The target was a response regulator receiver from Halobacteria.

Target sequence: MSTEGERTGEQIDILLVEPNPGDSRLFAEQFRDAKLLNTIHIVSDGDSALDFVHQRNEYADESCPDIVLLEPQLPGKSGIDVLSELKNDPVLAEIPVIVLTSSDAGEKIIRSHGLEADTYMQKPVEPEDFVEFVRSIEEFWFAIVQTSSQ

Starting minibinder sequence: SPVLAYNIRTLRENPGLPKEDRERGEEFVRREVRRAEGPEHERNRFRYLLRTHVQILGYIKRALR

The predicted pose of the binder on its target:
């Protein structure tokens, strides 16, 4: 009898770069409620984000994240710099980045620097929009897992 | 491939998406799924295909305005 949960799957590692603790708690709650096995890692500034993705300092034992949710307005190193470093590194560029922007203006600012996120999510994030996003990731992951089952 | 099928379905279930945009998106997905089968993506195949899916979601959102 196959007993590995019948959906043997990889755990997804999510890096949330969000300095606002209310917003980060809301995001974490949505992923905690997801049926997809996941670990959400929260950092609150750009330097910590870069240390995380490069496994530096206190993040030396972490693995590279599978998806990044990025608030661009960060203390210290800017979200523009974080996004640039992710997209210009050939290894890190494969990681999908969703930018959490407060308006169309934030999206335009990122593009004015010659950068592009993989997609954008407007803040304040309506609960139904975030649930739909989480569900889309779940459906994608389950689509892949079905090809690995007997 | 289920990733291919899922992304193509996502494109086709947006009737406001212009035909040329849908066809371009489908070709993009087919190319990226083929690339993901290469040995250099074996460890990162999930991330690569997840990125492709996220890009398709963003592409649809932009094309619909």
């Amino acid at each position: 009898m196959s007993t590995e949960g019948e959906r043997t799957g990889e755990q997804i590692d999510i890096l949330l770069v969000e300095p606002n603790p209310g917003d980060s708690r809301l995001f974490a709650e949505q992923f905690r409620d997801a049926k997809l096995l996941n670990t959400i890692h929260i950092v609150s500034d750009g330097d910590s984000a870069l240390d995380f993705v490069h496994q530096r300092n206190e993040y030396a034992d972490e693995s590279c994240p599978d998806i990044v949710l990025l608030e661009p307005q960060l203390p210290g190193k800017s979200g523009i710099d974080v996004l640039s470093e992710l997209k210009n590194d050939p290894v890190l560029a494969e990681i999908p980045v969703i930018v959490l922007t407060s308006s169309d203006a934030g999206e335009k600012i990122i593009r004015s620097h010659g950068l592009e996120a993989d997609t954008y999510m407007q803040k304040p994030v309506e609960p139904e929009d975030f649930v739909e996003f989480v569900r889309s990731i779940e459906e994608f992951w389950f689509a892949i897992v079905q090809t690995s089952s007997q | 491939s289920p990733v291919l099928a899922y992304n193509i379905r996502t494109l086709r279930e947006n009737p406001g998406l212009p035909k040329e945009d849908r066809e371009r998106g489908e070709e993009f997905v087919r190319r990226e799924v083929r690339r993901a089968e290469g040995p250099e993506h074996e460890r990162n195949r999930f991330r690569y295909l997840l990125r492709t899916h996220v890009q398709i979601l963003g592409y649809i959102k932009r094309a619909l305005r």

All structures here were computed rather than measured, so every effect on binding is a prediction.

## Candidate 1: R51T

With R51T, the binder was predicted to hold the target less firmly. Arg51, on the binder's third helix, had hydrogen-bonded to the backbone of target Ala93 and rested against Pro96 and Asp118. Threonine was probably too short to span that surface, and the model could not place the variant reliably.

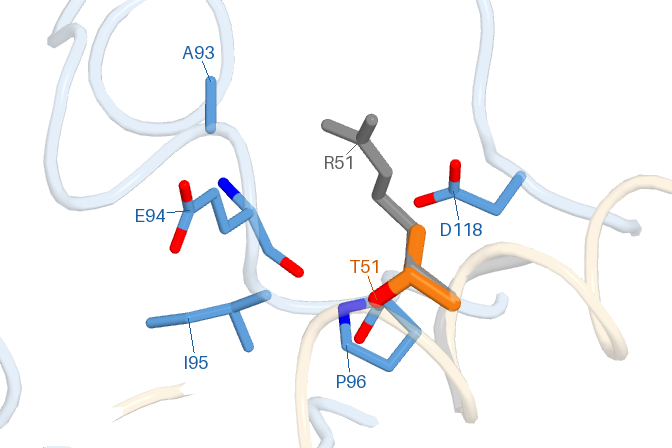
R51T laid onto the parent's pose, with the old side chain gray, the new one orange and target residues, including Ala93, Pro96 and Asp118, blue. These views use one predicted model apiece and draw its polar contacts as dashes; the text follows the consensus of the predictions, so the two can differ.

## Candidate 2: R47A

For the R47A variant, predicted affinity fell relative to the parent sequence. One turn earlier on that helix, Arg47 had formed a salt bridge with target Asp66 and hydrogen bonds to the backbone of Cys64 and Pro65. Alanine's methyl group could supply neither, and no convincing complex emerged.

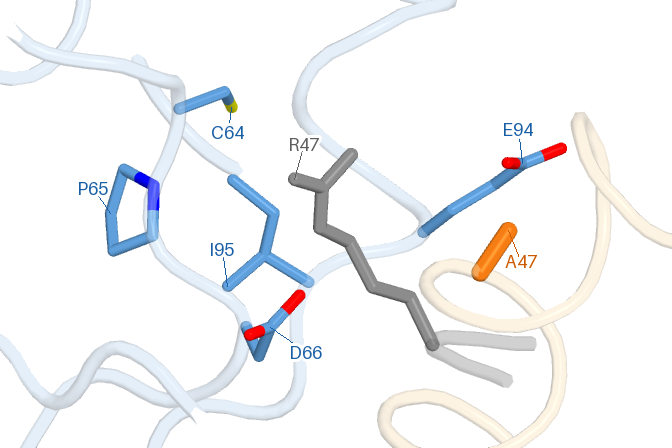
R47A overlaid on the parent's pose, beside target Cys64, Pro65 and Asp66.

## Candidate 3: L49K

According to the model, L49K likely diminished binding. Binder Leu49, also on helix 3, had leaned against target Phe140. The variant's placement was uncertain, but a charged amine plausibly suited that hydrophobic neighborhood less well than leucine did.

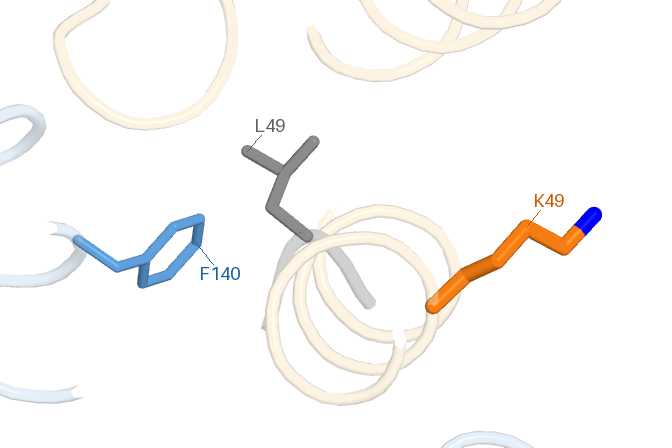
L49K superimposed on the parent's pose, next to target Phe140.

## Candidate 4: Y6K

Given Y6K, computed binding to the target dropped. Tyr6, on the binder's first helix, had both packed against target Glu139 and hydrogen-bonded to it. Lysine might have paired with that acid, yet it gave no dependable pose, suggesting that a complementary charge could not replace what tyrosine offered. The starting design remained the parent sequence.

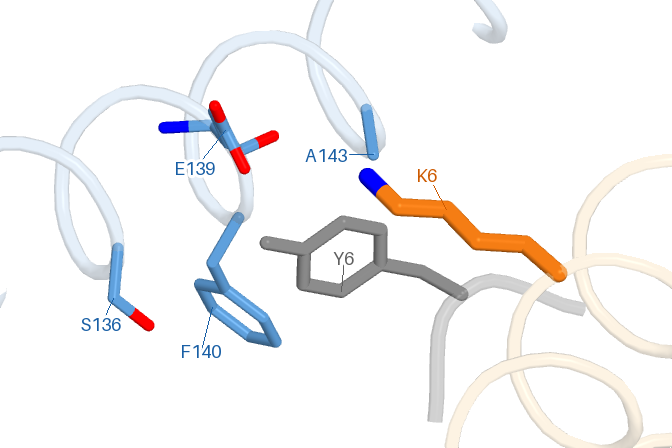
Y6K laid onto the parent's pose, near target Glu139, Phe140 and Ala143.

## Candidate 5: Y6F

With Y6F, the modelled binder held the target more firmly. Removing the hydroxyl cost the hydrogen bond to target Glu139, but the ring still lay against that residue and now met Phe140 too. Aromatic packing thus seemed to matter more here than polar bonding. The mutation was carried forward.

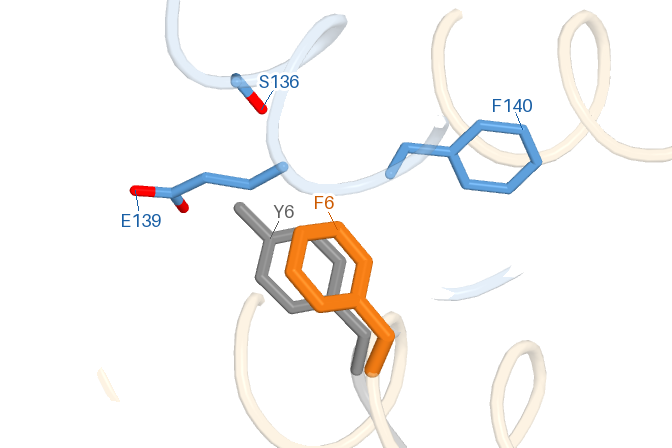
Y6F beside target Ser136, Glu139 and Phe140.

## Candidate 6: N44R

For the N44R variant, predicted affinity fell sharply against the new parent sequence. Binder Asn44, early in helix 3, had hydrogen-bonded to target Glu94. Arginine could in principle have formed a salt bridge there, but the model found no trustworthy arrangement. Perhaps the longer side chain did not fit the way this particular parent sat on the target.

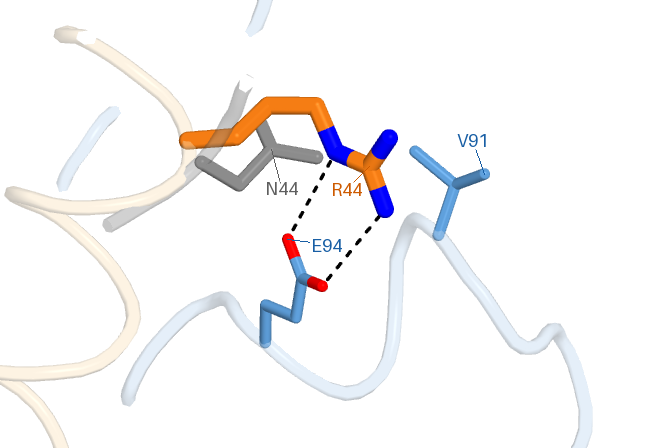
N44R with target Val91 and Glu94.

## Candidate 7: F46N

The model suggested that F46N had little or no effect on binding. From helix 3, binder Phe46 had contacted target Asp66, Phe140, Trp141 and Ile144. Asparagine kept the last two and added a hydrogen bond to target Ser148, while binder Leu50 traded target Ile67 for Trp141. Gains and losses may have cancelled, and the parent kept its phenylalanine.

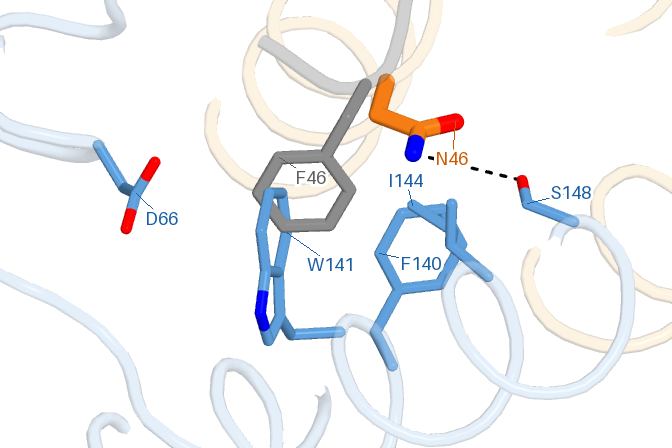
F46N among target Asp66, Phe140, Trp141, Ile144 and Ser148.

## Candidate 8: L57E

Predicted binding dropped with L57E. Binder Leu57, farther along helix 3, had packed against target Phe133, whereas glutamate hydrogen-bonded to Ser136. Binder Phe46 also exchanged target Phe140 for Ile12. The new bond probably did not repay the lost packing and the cost of bringing a charge near a nonpolar surface.

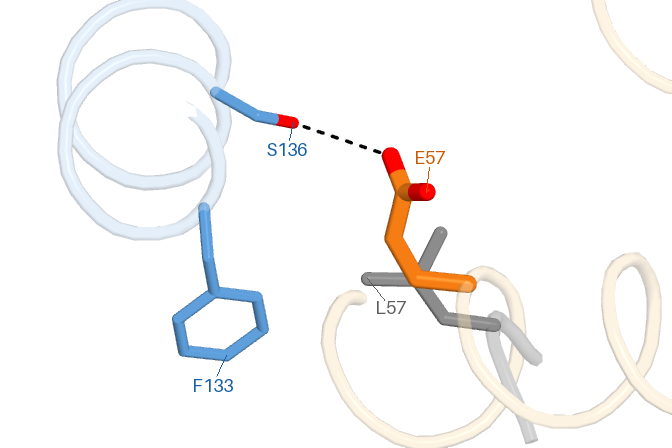
L57E alongside target Phe133 and Ser136.

## Candidate 9: R51V

With R51V, the binder was expected to hold the target far less firmly. In this parent, Arg51 bonded to the backbone of target Ala93 and lay across Glu94, Pro96 and Asp118, although close to the like charge of target Lys87. Valine left the complex poorly defined, so any relief from repulsion seemed minor beside the loss of reach and hydrogen bonding.

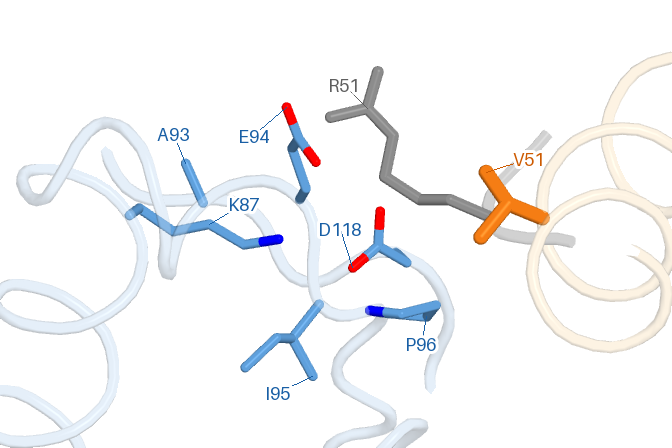
R51V near target Lys87, Ala93, Glu94, Pro96 and Asp118.

## Candidate 10: V3F

For the V3F variant, computed affinity stayed about level with the parent sequence. Binder Val3, on helix 1, had touched target Phe140 and Ile144, and phenylalanine met the same residues. A small hydrophobic side chain was apparently enough, and valine stayed.

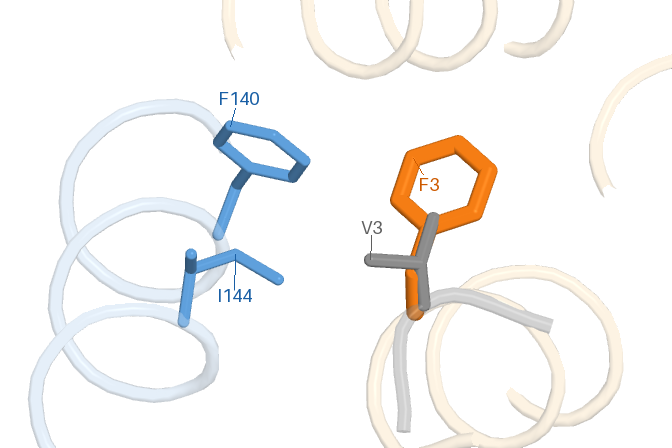
V3F against target Phe140 and Ile144.

## Candidate 11: R65F

By the model's account, R65F likely weakened binding greatly. Arg65, the binder's C-terminal residue, had only grazed target Asp104, yet the variant could not be positioned with confidence. A positive charge may have been useful near that acidic stretch, but so faint a contact did not explain so large a loss.

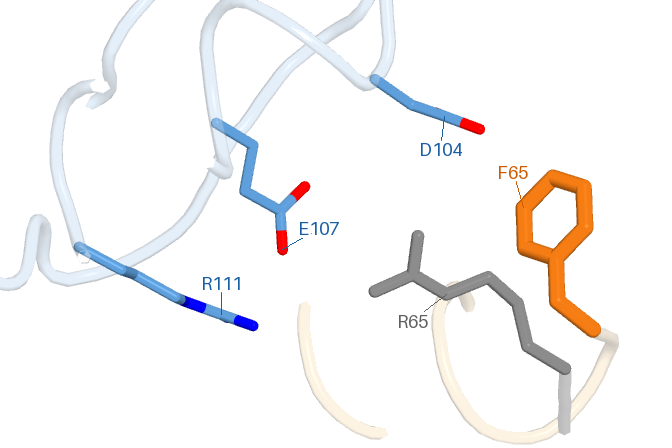
R65F near target Asp104, Glu107 and Arg111.

## Candidate 12: R47Q

Given R47Q, modelled binding declined. Binder Arg47 had bonded to the backbone of target Pro65 and paired with the charge of Asp66. Glutamine still packed against target Glu94 and Ile95 and bonded to the Asp66 backbone, but could form no salt bridge. Binder Asn44 also let go of target Glu94, and binder Phe46 of target Phe140. Together with R47A, this argued for a positive charge here.

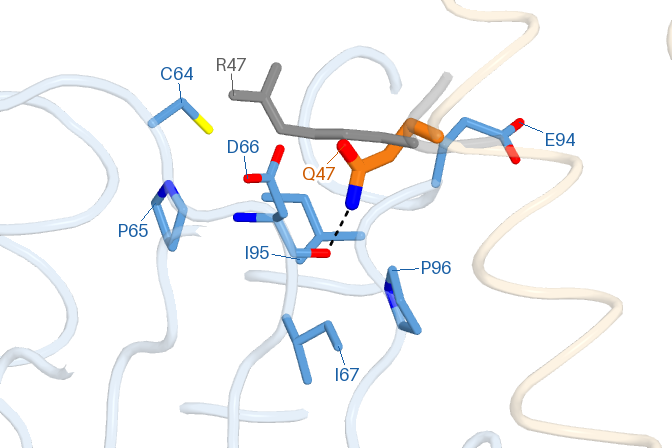
R47Q with target Pro65, Asp66, Glu94 and Ile95.

## Candidate 13: L50R

With L50R, the binder's predicted hold was much weaker. Leu50, in the middle of binder helix 3, had nestled among target Ile67, Pro96, Ile137 and Phe140, with Asp66 alongside. No reliable pose was found for arginine, most likely because this largely hydrophobic pocket could not accommodate a long, charged side chain.

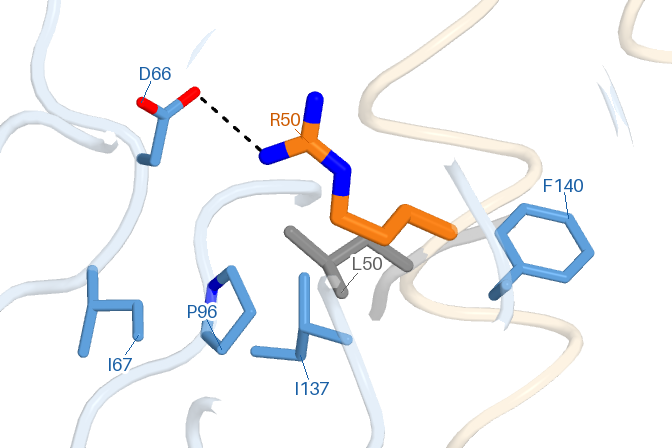
L50R amid target Asp66, Ile67, Pro96, Ile137 and Phe140.

## Candidate 14: N44I

For the N44I variant, expected affinity fell far below that of the parent sequence. Isoleucine could not reproduce the hydrogen bond from binder Asn44 to target Glu94, and the docking became uncertain. A branched, nonpolar group was presumably a poor partner for the carboxylate.

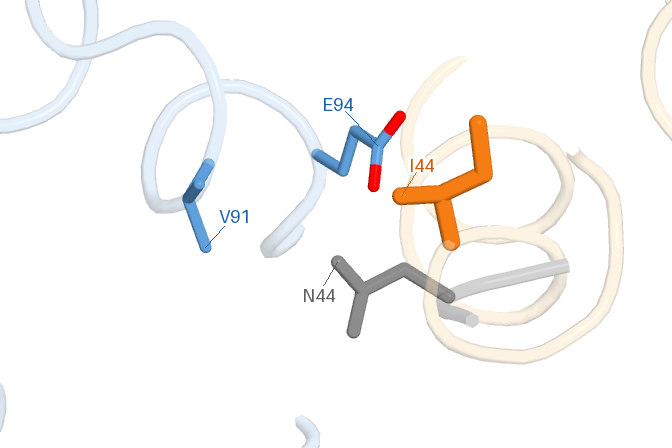
N44I overlaid on the parent's pose, by target Val91 and Glu94.

## Candidate 15: R51A

The model indicated that R51A likely diminished binding severely. Alanine could not reach the backbone of target Ala93 as binder Arg51 had, and the variant had no well-defined placement. As with threonine and valine, the missing length and guanidinium group seemed the likeliest cause. The parent sequence still carried only Y6F.

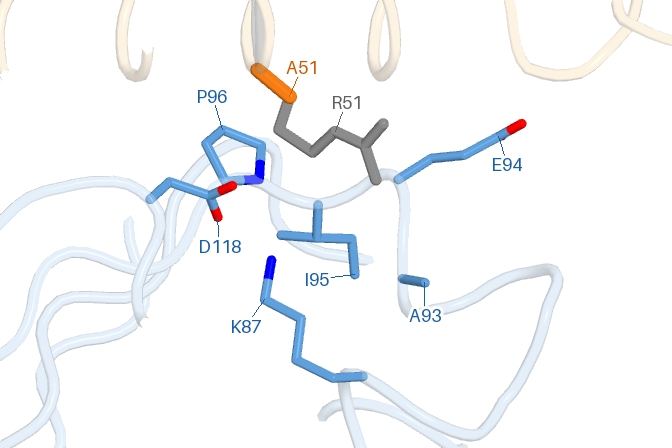
R51A superimposed on the parent's pose, facing target Ala93, Glu94, Pro96 and Asp118.

## Candidate 16: P39I

Given P39I, predicted binding rose substantially. Pro39, in the binder loop before helix 3, had made no lasting contact, and isoleucine merely brushed target Glu94. The larger changes lay nearby. Binder Arg43 gained a salt bridge with target Asp66 and a hydrogen bond to the Gln11 backbone, and binder Phe46 reached target Ile12. Meanwhile, binder His41 and Asn44 lost their hydrogen bonds to target Glu94, and binder Tyr48 lost its packing there.

Replacing the constrained proline may have let the start of the helix settle differently against the target. The mutation joined Y6F in the parent sequence.

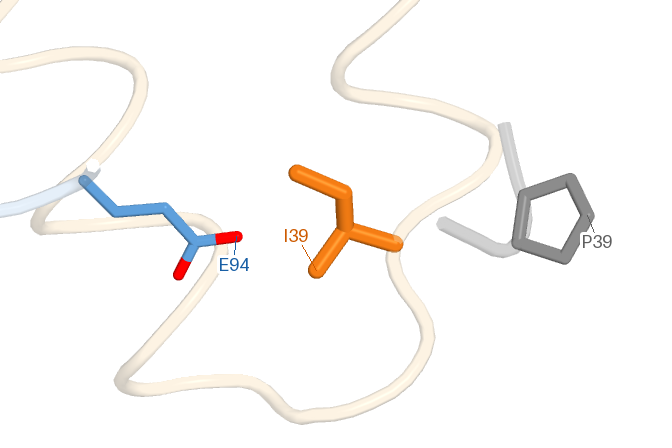
P39I near target Glu94.

## Candidate 17: N44R

With N44R added to this parent, the binder was predicted to hold the target more firmly. Binder Asn44 now only skimmed target Glu94, whereas arginine formed a salt bridge with it and packed against both it and Val91.

The same mutation had been strongly unfavorable in candidate 6, and the two backgrounds differed only by P39I. The loop change had apparently left asparagine with little to contribute while giving arginine a workable approach. N44R was carried forward.

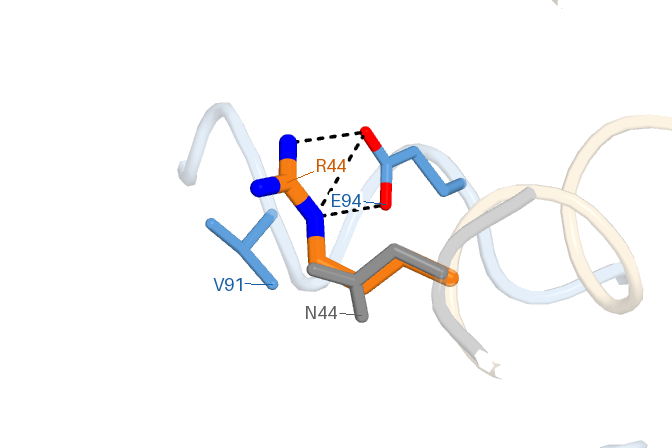
N44R beside target Val91 and Glu94.

## Candidate 18: R51A

For the R51A variant of the updated parent sequence, computed affinity fell. Alanine retained contact with target Pro96 but gave up the bond to the Ala93 backbone and the packing against Glu94, Ile95 and Asp118. Farther along the helix, binder Leu57 left target Phe133, and binder Lys61 lost its hydrogen bond to the backbone of target Tyr120. Arg51 therefore seemed to help seat the helix beyond its own neighborhood, and it was retained.

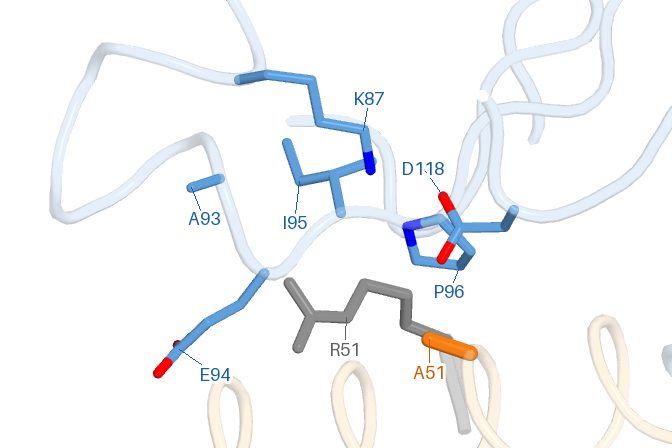
R51A with target Ala93, Glu94, Ile95, Pro96 and Asp118.

## What the predictions favored

The best design was candidate 17, which combined Y6F, P39I and N44R and was predicted to bind far better than the start, with a confidently modelled interface.

Final sequence: SPVLAFNIRTLRENPGLPKEDRERGEEFVRREVRRAEGIEHERRRFRYLLRTHVQILGYIKRALR

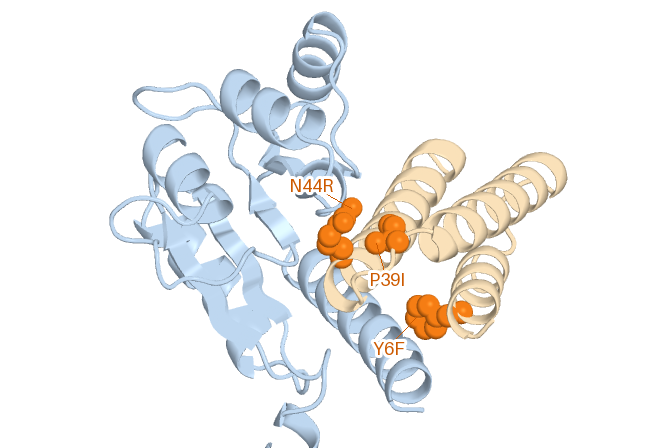
The whole final complex, with the target pale blue, the binder pale orange and the side chains from Y6F, P39I and N44R as orange spheres.

The predictions favored a binder whose third helix presented a hydrophobic center flanked by arginines. Binder Leu50 occupied the pocket formed by target Ile67, Pro96, Ile137 and Phe140, and leucine was also preferred to the charged replacements tried at binder positions 49 and 57. Among the binder's arginines, Arg47 paired with target Asp66, as did Arg43, which was never varied. Arg51 reached the backbone of target Ala93, and Arg44 paired with target Glu94, though it helped only once isoleucine had replaced binder Pro39. The binder's terminal Arg65 was worth keeping too, and in the final complex it formed a salt bridge with target Glu107.

On binder helix 1, phenylalanine was the best residue tried at position 6, lying against target Glu139, Phe140 and Ala143. Binder position 3 accepted valine or phenylalanine, and position 46 on helix 3 accepted phenylalanine or asparagine. The changes to avoid, on these predictions, were putting charge into the binder's hydrophobic contacts, shortening Arg47 or Arg51, and placing a nonpolar side chain at position 44 or 65.